Editing an antibody Fv against a META domain-containing protein

The target is a META domain-containing protein from Rhodobacterales: MPMRALIALLLISGCMRDETVSAYGAADVTWRLQELNGTAVSAPMTLEFLEGGALRGDAPCNQFNGLNTAPYPWFEVTQLILTERACPNLGAEVEFLSALQSMQQSEIAGATLILRHEDGREMVFSAGD

The starting Fv, numbered sequentially along each of VH and VL: VH: EVQLVESGGGLVQPGGSLRLSCAASGFTFSNYGMHWVRKAPGKGLEWVARIYTSDGTTRYADSVKGRFTISADTSKNTAYLQMNSLRAEDTAVYYCSRGLIPVYTLLDYWGQGTLVTVSS VL: DIQMTQSPSSLSASVGDRVTITCRASQDIYNGLAWYQEKPGKAPKLLIYSANILQSGVPSRFSGSRSGTDFTLTISSLQPEDFATYYCQQLSSLLGTFGQGTKVEIK

All structures and binding outcomes here are computed predictions rather than measurements.

The first variant is VL Asn31Tyr, in CDR-L1, where the asparagine only grazes the target from Pro88 to Gly91. What this edit produces is weaker predicted binding, so the starting design remains the running best. The variant cannot be placed reliably on the target, which leaves no new contacts to read. An aromatic ring may be too bulky here, but that is a guess.

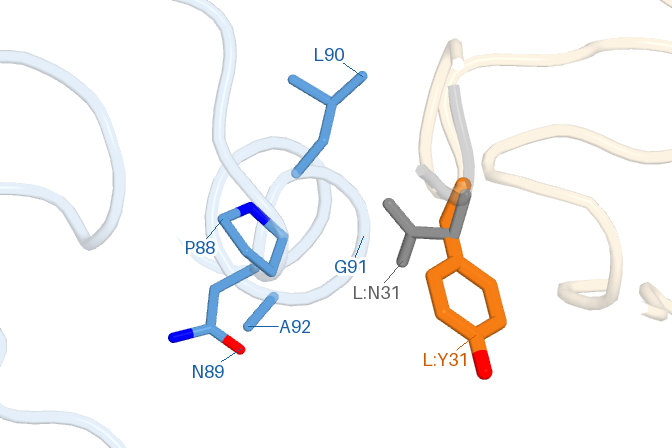
VL Asn31Tyr beside target Pro88 through Ala92, with the old side chain in gray, the new one in orange and target residues in blue. Each close-up shows one of several predicted models, with close polar atoms joined by dashes; the text goes by what most predictions agree on, which may be fewer bonds.

VH Pro102Arg replaces a CDR-H3 proline that rests against target Leu80. Relative to the running best, it is likely very detrimental to binding, and it is dropped. No dependable model of the complex emerges. Proline restricts the backbone and offers a compact nonpolar surface, so a long, charged arginine plausibly disturbs both the loop's shape and its fit against the leucine.

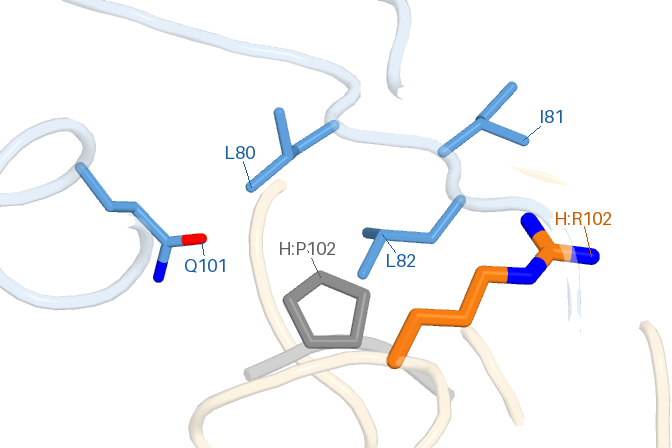
VH Pro102Arg with target Leu80, Ile81, Leu82 and Gln101.

VH Ser54Phe changes a CDR-H2 serine that only just reaches target Gln79. Versus the running best, this variant is probably the stronger binder, and it takes over. The phenylalanine lies against target Gln79 and Ile81, while elsewhere VL Ile53 picks up target Glu95. The likely reason is that the ring covers a partly hydrophobic stretch of target loop that serine is too small and polar to use.

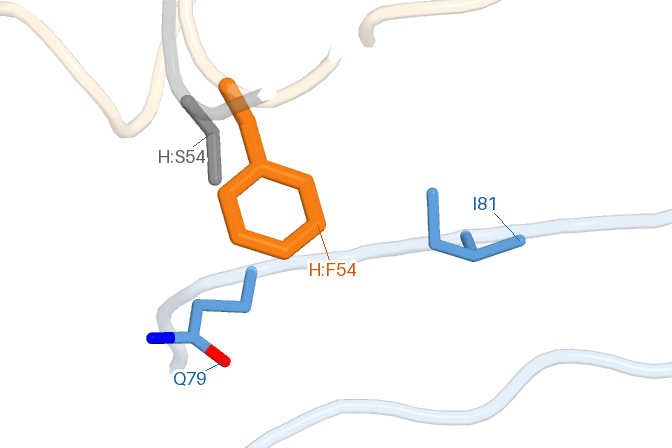
VH Ser54Phe with target Gln79 and Ile81.

The next variant combines VH Asn31Asp and VH Gly33Ser in CDR-H1 with VL Tyr49Glu in the framework. In the running best, VH Asn31 sits against target Thr78 and hydrogen bonds through its backbone to target Gln101. VH Gly33 has no consistent contact, and VL Tyr49 brushes target Ser98. Looking at the three edits together, the predicted verdict on binding is favorable, and all are carried forward.

VH Asp31 keeps the Thr78 contact without the backbone bond, VH Ser33 still has no regular partner, and VL Glu49 hydrogen bonds to target Ser98. VL Tyr30 trades target Pro88 for Asn89 and Ala92, hydrogen bonding to the asparagine, and VL Ile53 lets go of target Glu95. The new polar contacts may explain the gain, but no single edit can take the credit.

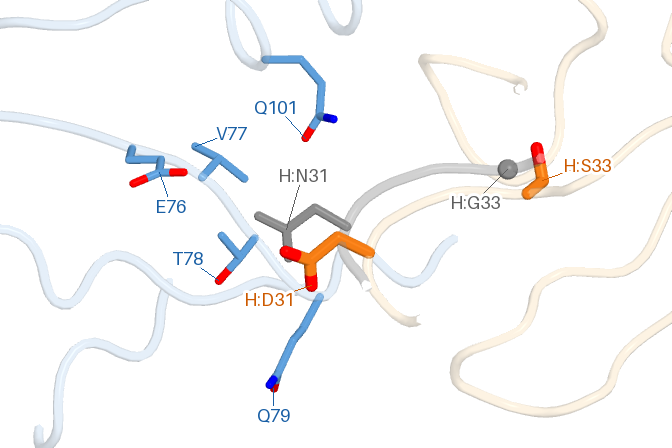
VH Asn31Asp and VH Gly33Ser near target Glu76 through Gln79 and Gln101.

VL Leu94Asn alters a CDR-L3 leucine nestled against target Glu84, Ala86 and Leu90. With this edit, the Fv is likely a poorer binder than the running best, so the leucine stays. The asparagine holds no lasting contact with the target. Although similar in size, its polar amide is presumably a poor match for alanine, leucine and the carbon stem of a glutamate.

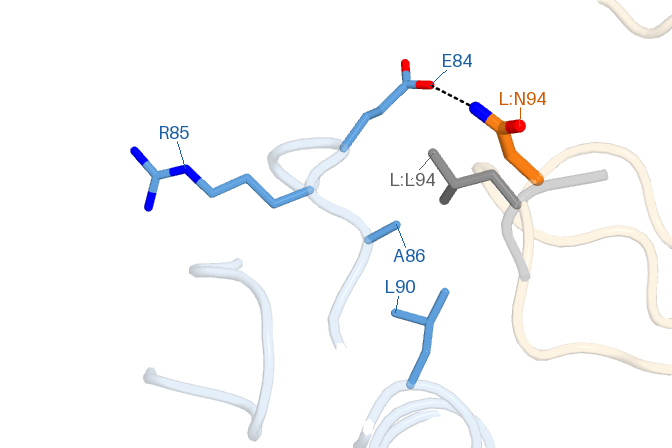
VL Leu94Asn with target Glu84, Arg85, Ala86 and Leu90.

VH Ile101Val, in CDR-H3, comes together with VL Ser93Thr and VL Leu95Thr in CDR-L3. The isoleucine lies on the target's helical residues Val94, Leu97 and Ser98. VL Ser93 skims target Leu90, and VL Leu95 has no stable contact. What these edits produce is tighter predicted binding, and the variant becomes the running best.

VH Val101 keeps target Leu97 and Ser98 but gives up Val94. The threonines engage the target no more than the residues they replace, and VL Ser92 loses a hydrogen bond to the backbone of target Gly91. These contacts do not explain the improvement, and the edits' contributions cannot be separated.

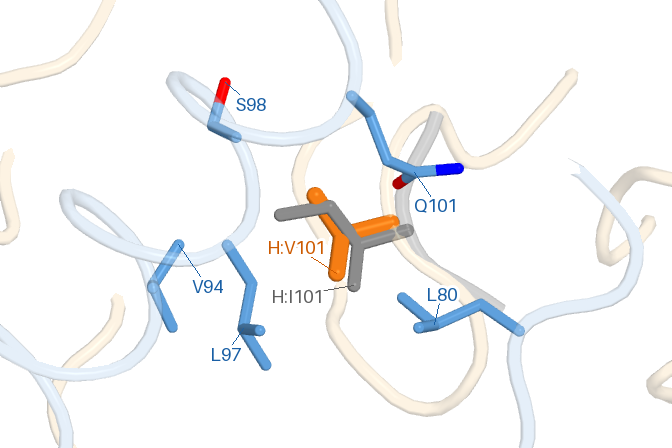
VH Ile101Val with target Leu80, Val94, Leu97, Ser98 and Gln101.

VH Arg50Leu replaces a CDR-H2 arginine that forms a salt bridge with target Glu84. Relative to the running best, the edit is likely highly detrimental to binding, and it is not kept. The leucine finds no steady partner. VH Val103 also loses target Leu82 and Glu84, and VH Tyr104 loses target Leu97 while gaining a hydrogen bond to target Asn62. A shorter, neutral side chain cannot pair with the carboxylate, and the wider changes suggest that the arginine also helps seat CDR-H3.

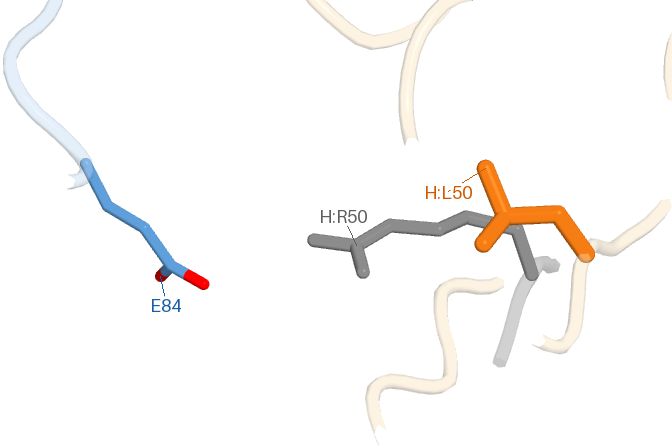
VH Arg50Leu with target Glu84.

Another variant joins VH Asp31Val, VH Val103Ile and VL Leu94Lys. Beforehand, VH Asp31 touches target Thr78, VH Val103 in CDR-H3 meets target Leu82 and Glu84, and VL Leu94 covers target Glu84, Ala86 and Leu90. For this combination, the computed binding verdict is unfavorable, and the running best stands.

VH Val31 still touches Thr78, VH Ile103 keeps only Leu82, and VL Lys94 makes no persistent contact despite the nearby target glutamate. The VH Arg50 salt bridge disappears, as do the VL Tyr30 hydrogen bond to target Asn89 and the VH Tyr104 contact with target Leu97. New contacts with target Gly91, Glu95 and Ser98 apparently do not compensate. Disruption around Glu84 is a reasonable explanation, though it cannot be assigned to one edit.

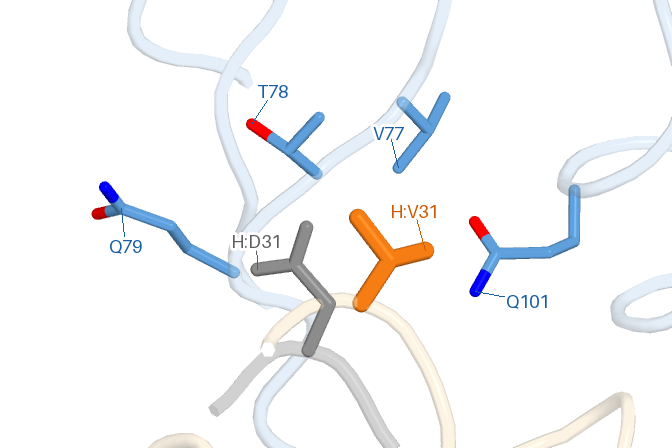
VH Asp31Val with target Val77, Thr78, Gln79 and Gln101.

Next come VH Arg50Tyr, VH Leu106His and VL Leu94Tyr. These replace the arginine paired with target Glu84, a CDR-H3 leucine that grazes target Ser98, and the leucine on target Glu84, Ala86 and Leu90. With these edits, the Fv is likely a much poorer binder than the running best, and none is retained.

Neither VH Tyr50 nor VH His106 engages the target consistently, and VL Tyr94 reaches only Leu90. CDR-H3 contacts shift as well. VH Val103 loses target Leu82 and Glu84, VH Pro102 gains Leu82 as VH Tyr104 loses it, and the VH Leu100 backbone bonds to target Gln101. As with Arg50Leu, losing the charge pair probably matters, although the other edits may contribute.

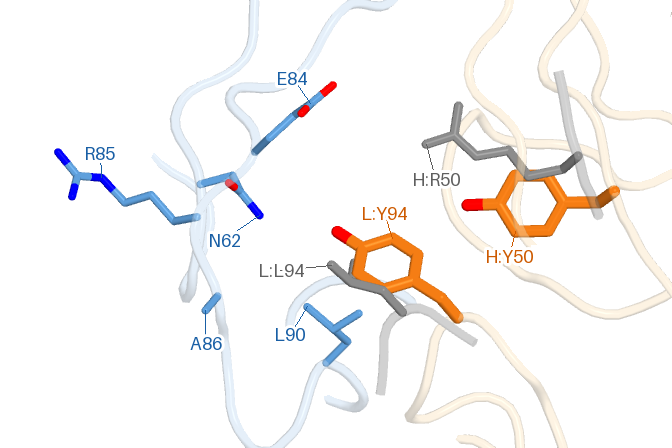
VL Leu94Tyr and VH Arg50Tyr with target Asn62, Glu84, Arg85, Ala86 and Leu90.

VH Arg50Lys, VH Tyr104Lys and VL Ser92Ala are tried together. VH Arg50 pairs with target Glu84, and VL Ser92 in CDR-L3 lightly touches target Cys87, Pro88, Leu90 and Gly91. VH Tyr104 in CDR-H3 lies among target Leu82, Leu90, Glu93, Val94 and Leu97, hydrogen bonding to Glu93. What this set produces is far weaker predicted binding, and it is discarded. The modelled complex is too uncertain to give contacts. Putting a charge in the tyrosine's largely hydrophobic surroundings is a plausible cause, and whether lysine alone could stand in for VH Arg50 remains open.

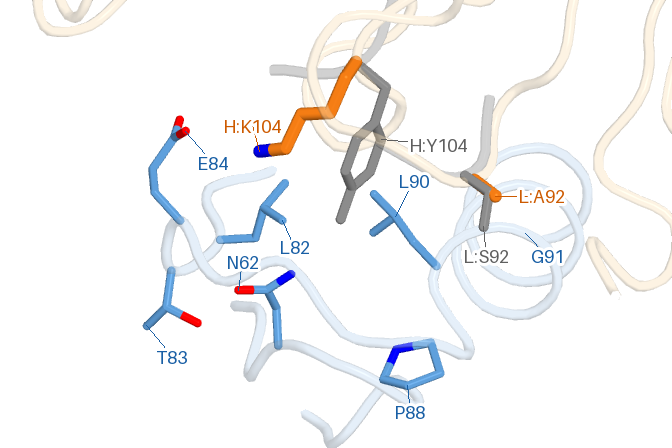
VH Tyr104Lys and VL Ser92Ala with target residues including Asn62, Leu82, Glu84, Pro88 and Leu90.

The following variant carries VH Leu100Ile, VH Tyr104Ala and VL Asn31Val. VH Leu100 in CDR-H3 skims target Ser98 and Gln101, and VH Tyr104 spans target Leu82 and the helical patch around Glu93. In the running best, VL Asn31 touches and hydrogen bonds to target Glu95. By comparison, these edits are likely very detrimental to binding, and they are left behind.

VH Ala104 reaches only target Val94, and VL Val31 touches Glu95 without the hydrogen bond. VL Leu94 loses target Glu84 and Leu90, and VL Tyr30 swaps target Ala92 for Pro88. The VH Ile100 backbone does bond to Gln101, and VH Pro102 gains Leu82. Alanine's inability to fill the ring's space probably contributes to the loss, as may the missing bond to Glu95.

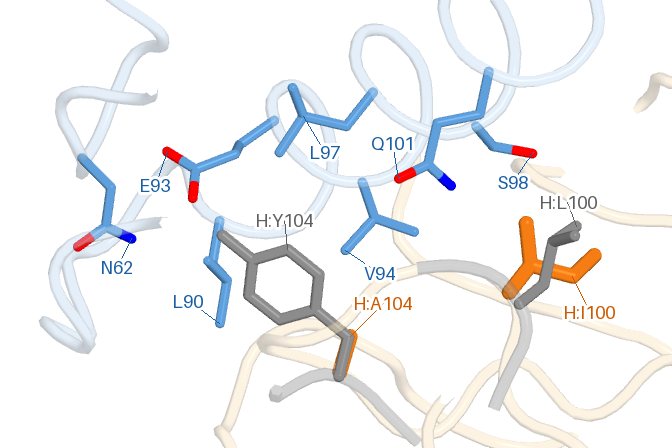
VH Tyr104Ala and VH Leu100Ile with target residues including Leu90, Glu93, Val94, Leu97 and Gln101.

VH Val103Phe, VH Tyr104Ser and VL Ser92Phe change the valine on target Leu82 and Glu84, the tyrosine bonded to target Glu93, and the serine at the edge of target Cys87, Pro88, Leu90 and Gly91. Versus the running best, this variant is probably the weaker binder by a wide margin, and it is set aside. No trustworthy arrangement of the complex is found. Serine presumably cannot supply the tyrosine's packing, and the added rings may crowd their sites.

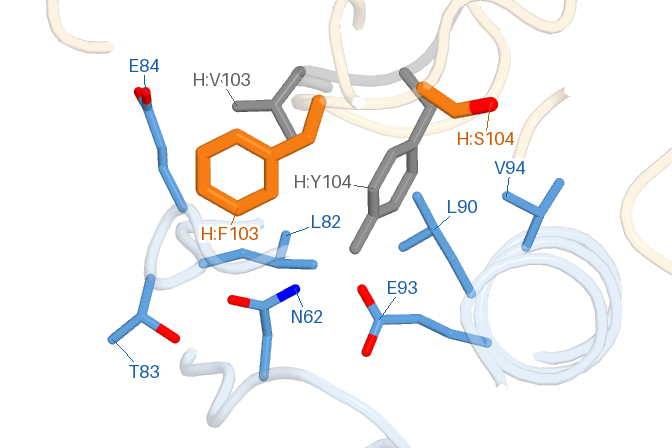
VH Tyr104Ser and VH Val103Phe with target residues including Leu82, Glu84, Leu90, Glu93 and Val94.

VL Asp28Glu and VL Ile29Val in CDR-L1 are combined with VL Leu91Ile in CDR-L3. The first two positions brush target Pro88 and Gly91 respectively, and the leucine rests on target Val94. Looking at these edits, the predicted binding verdict is strongly unfavorable, so the running best is unchanged. Each new residue keeps its predecessor's contact, and VL Tyr30 moves from target Ala92 to Pro88. That hardly explains so large a drop. Even conservative swaps might alter how the loops pack internally.

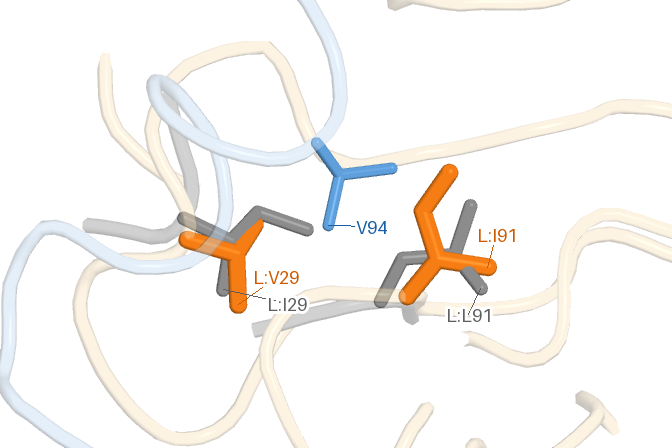
VL Leu91Ile and VL Ile29Val with target Val94.

VH Tyr104Lys on its own replaces the ring that contacts target Leu82, Leu90, Val94 and Leu97 and the hydroxyl available to target Glu93. With this edit, the Fv is likely a far poorer binder than the running best, and the tyrosine stays. The variant has no reliable placement on the target. Lysine could in principle pair with Glu93, so the result suggests that a favorable charge cannot replace broad aromatic packing. That also fits the alanine and serine variants.

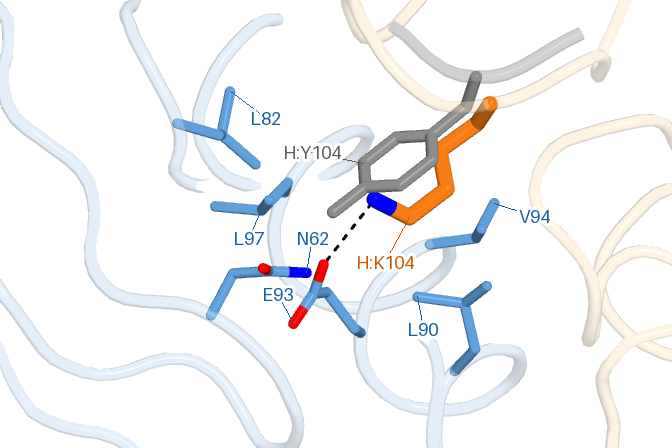
VH Tyr104Lys with target Asn62, Leu82, Leu90, Glu93, Val94 and Leu97.

The overall best design carries VH Asn31Asp, Gly33Ser, Ser54Phe and Ile101Val, plus VL Tyr49Glu, Ser93Thr and Leu95Thr. It is predicted to bind far better than the starting Fv, and its interface is modelled with confidence.

Its sequence is: VH: EVQLVESGGGLVQPGGSLRLSCAASGFTFSDYSMHWVRKAPGKGLEWVARIYTFDGTTRYADSVKGRFTISADTSKNTAYLQMNSLRAEDTAVYYCSRGLVPVYTLLDYWGQGTLVTVSS VL: DIQMTQSPSSLSASVGDRVTITCRASQDIYNGLAWYQEKPGKAPKLLIESANILQSGVPSRFSGSRSGTDFTLTISSLQPEDFATYYCQQLSTLTGTFGQGTKVEIK

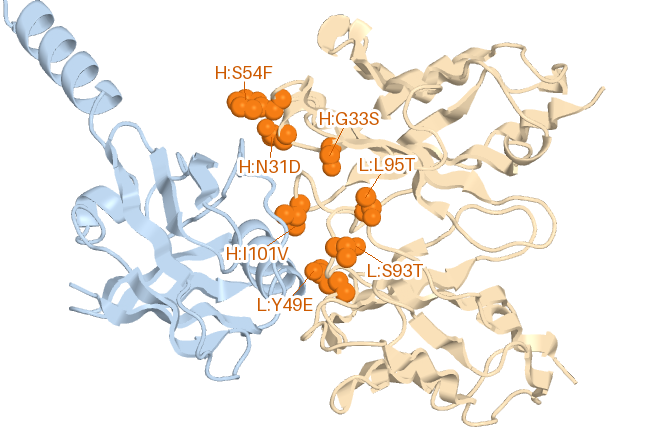
The whole final complex, with the target in pale blue, the binder in pale orange and side chains that differ from the start as orange spheres.

Against this target, the predictions favor a binder that engages both the loop from Thr78 to Asn89 and the helical surface after it. Single edits support tyrosine at VH 104 for the hydrophobic patch and target Glu93, proline at VH 102 against target Leu80, and arginine at VH 50 for target Glu84, which VH Arg59 also pairs with. They also support phenylalanine at VH 54 over target Gln79 and Ile81, and a nonpolar leucine at VL 94.

With less direct evidence, the predictions favor compact valines at VH 101 and 103 and leucine at VL 91. Around these sit hydrogen-bonding side chains: VH Tyr52 to the target Leu80 backbone, and VL Tyr30, Asn31 and Glu49 to target Asn89, Glu95 and Ser98 respectively. The predictions disfavor removing the positive charge at VH 50, adding one at VH 102 or 104, shrinking VH 104, making VL 94 polar or placing tyrosine at VL 31. They also caution against assuming that conservative edits in the VL loops are harmless.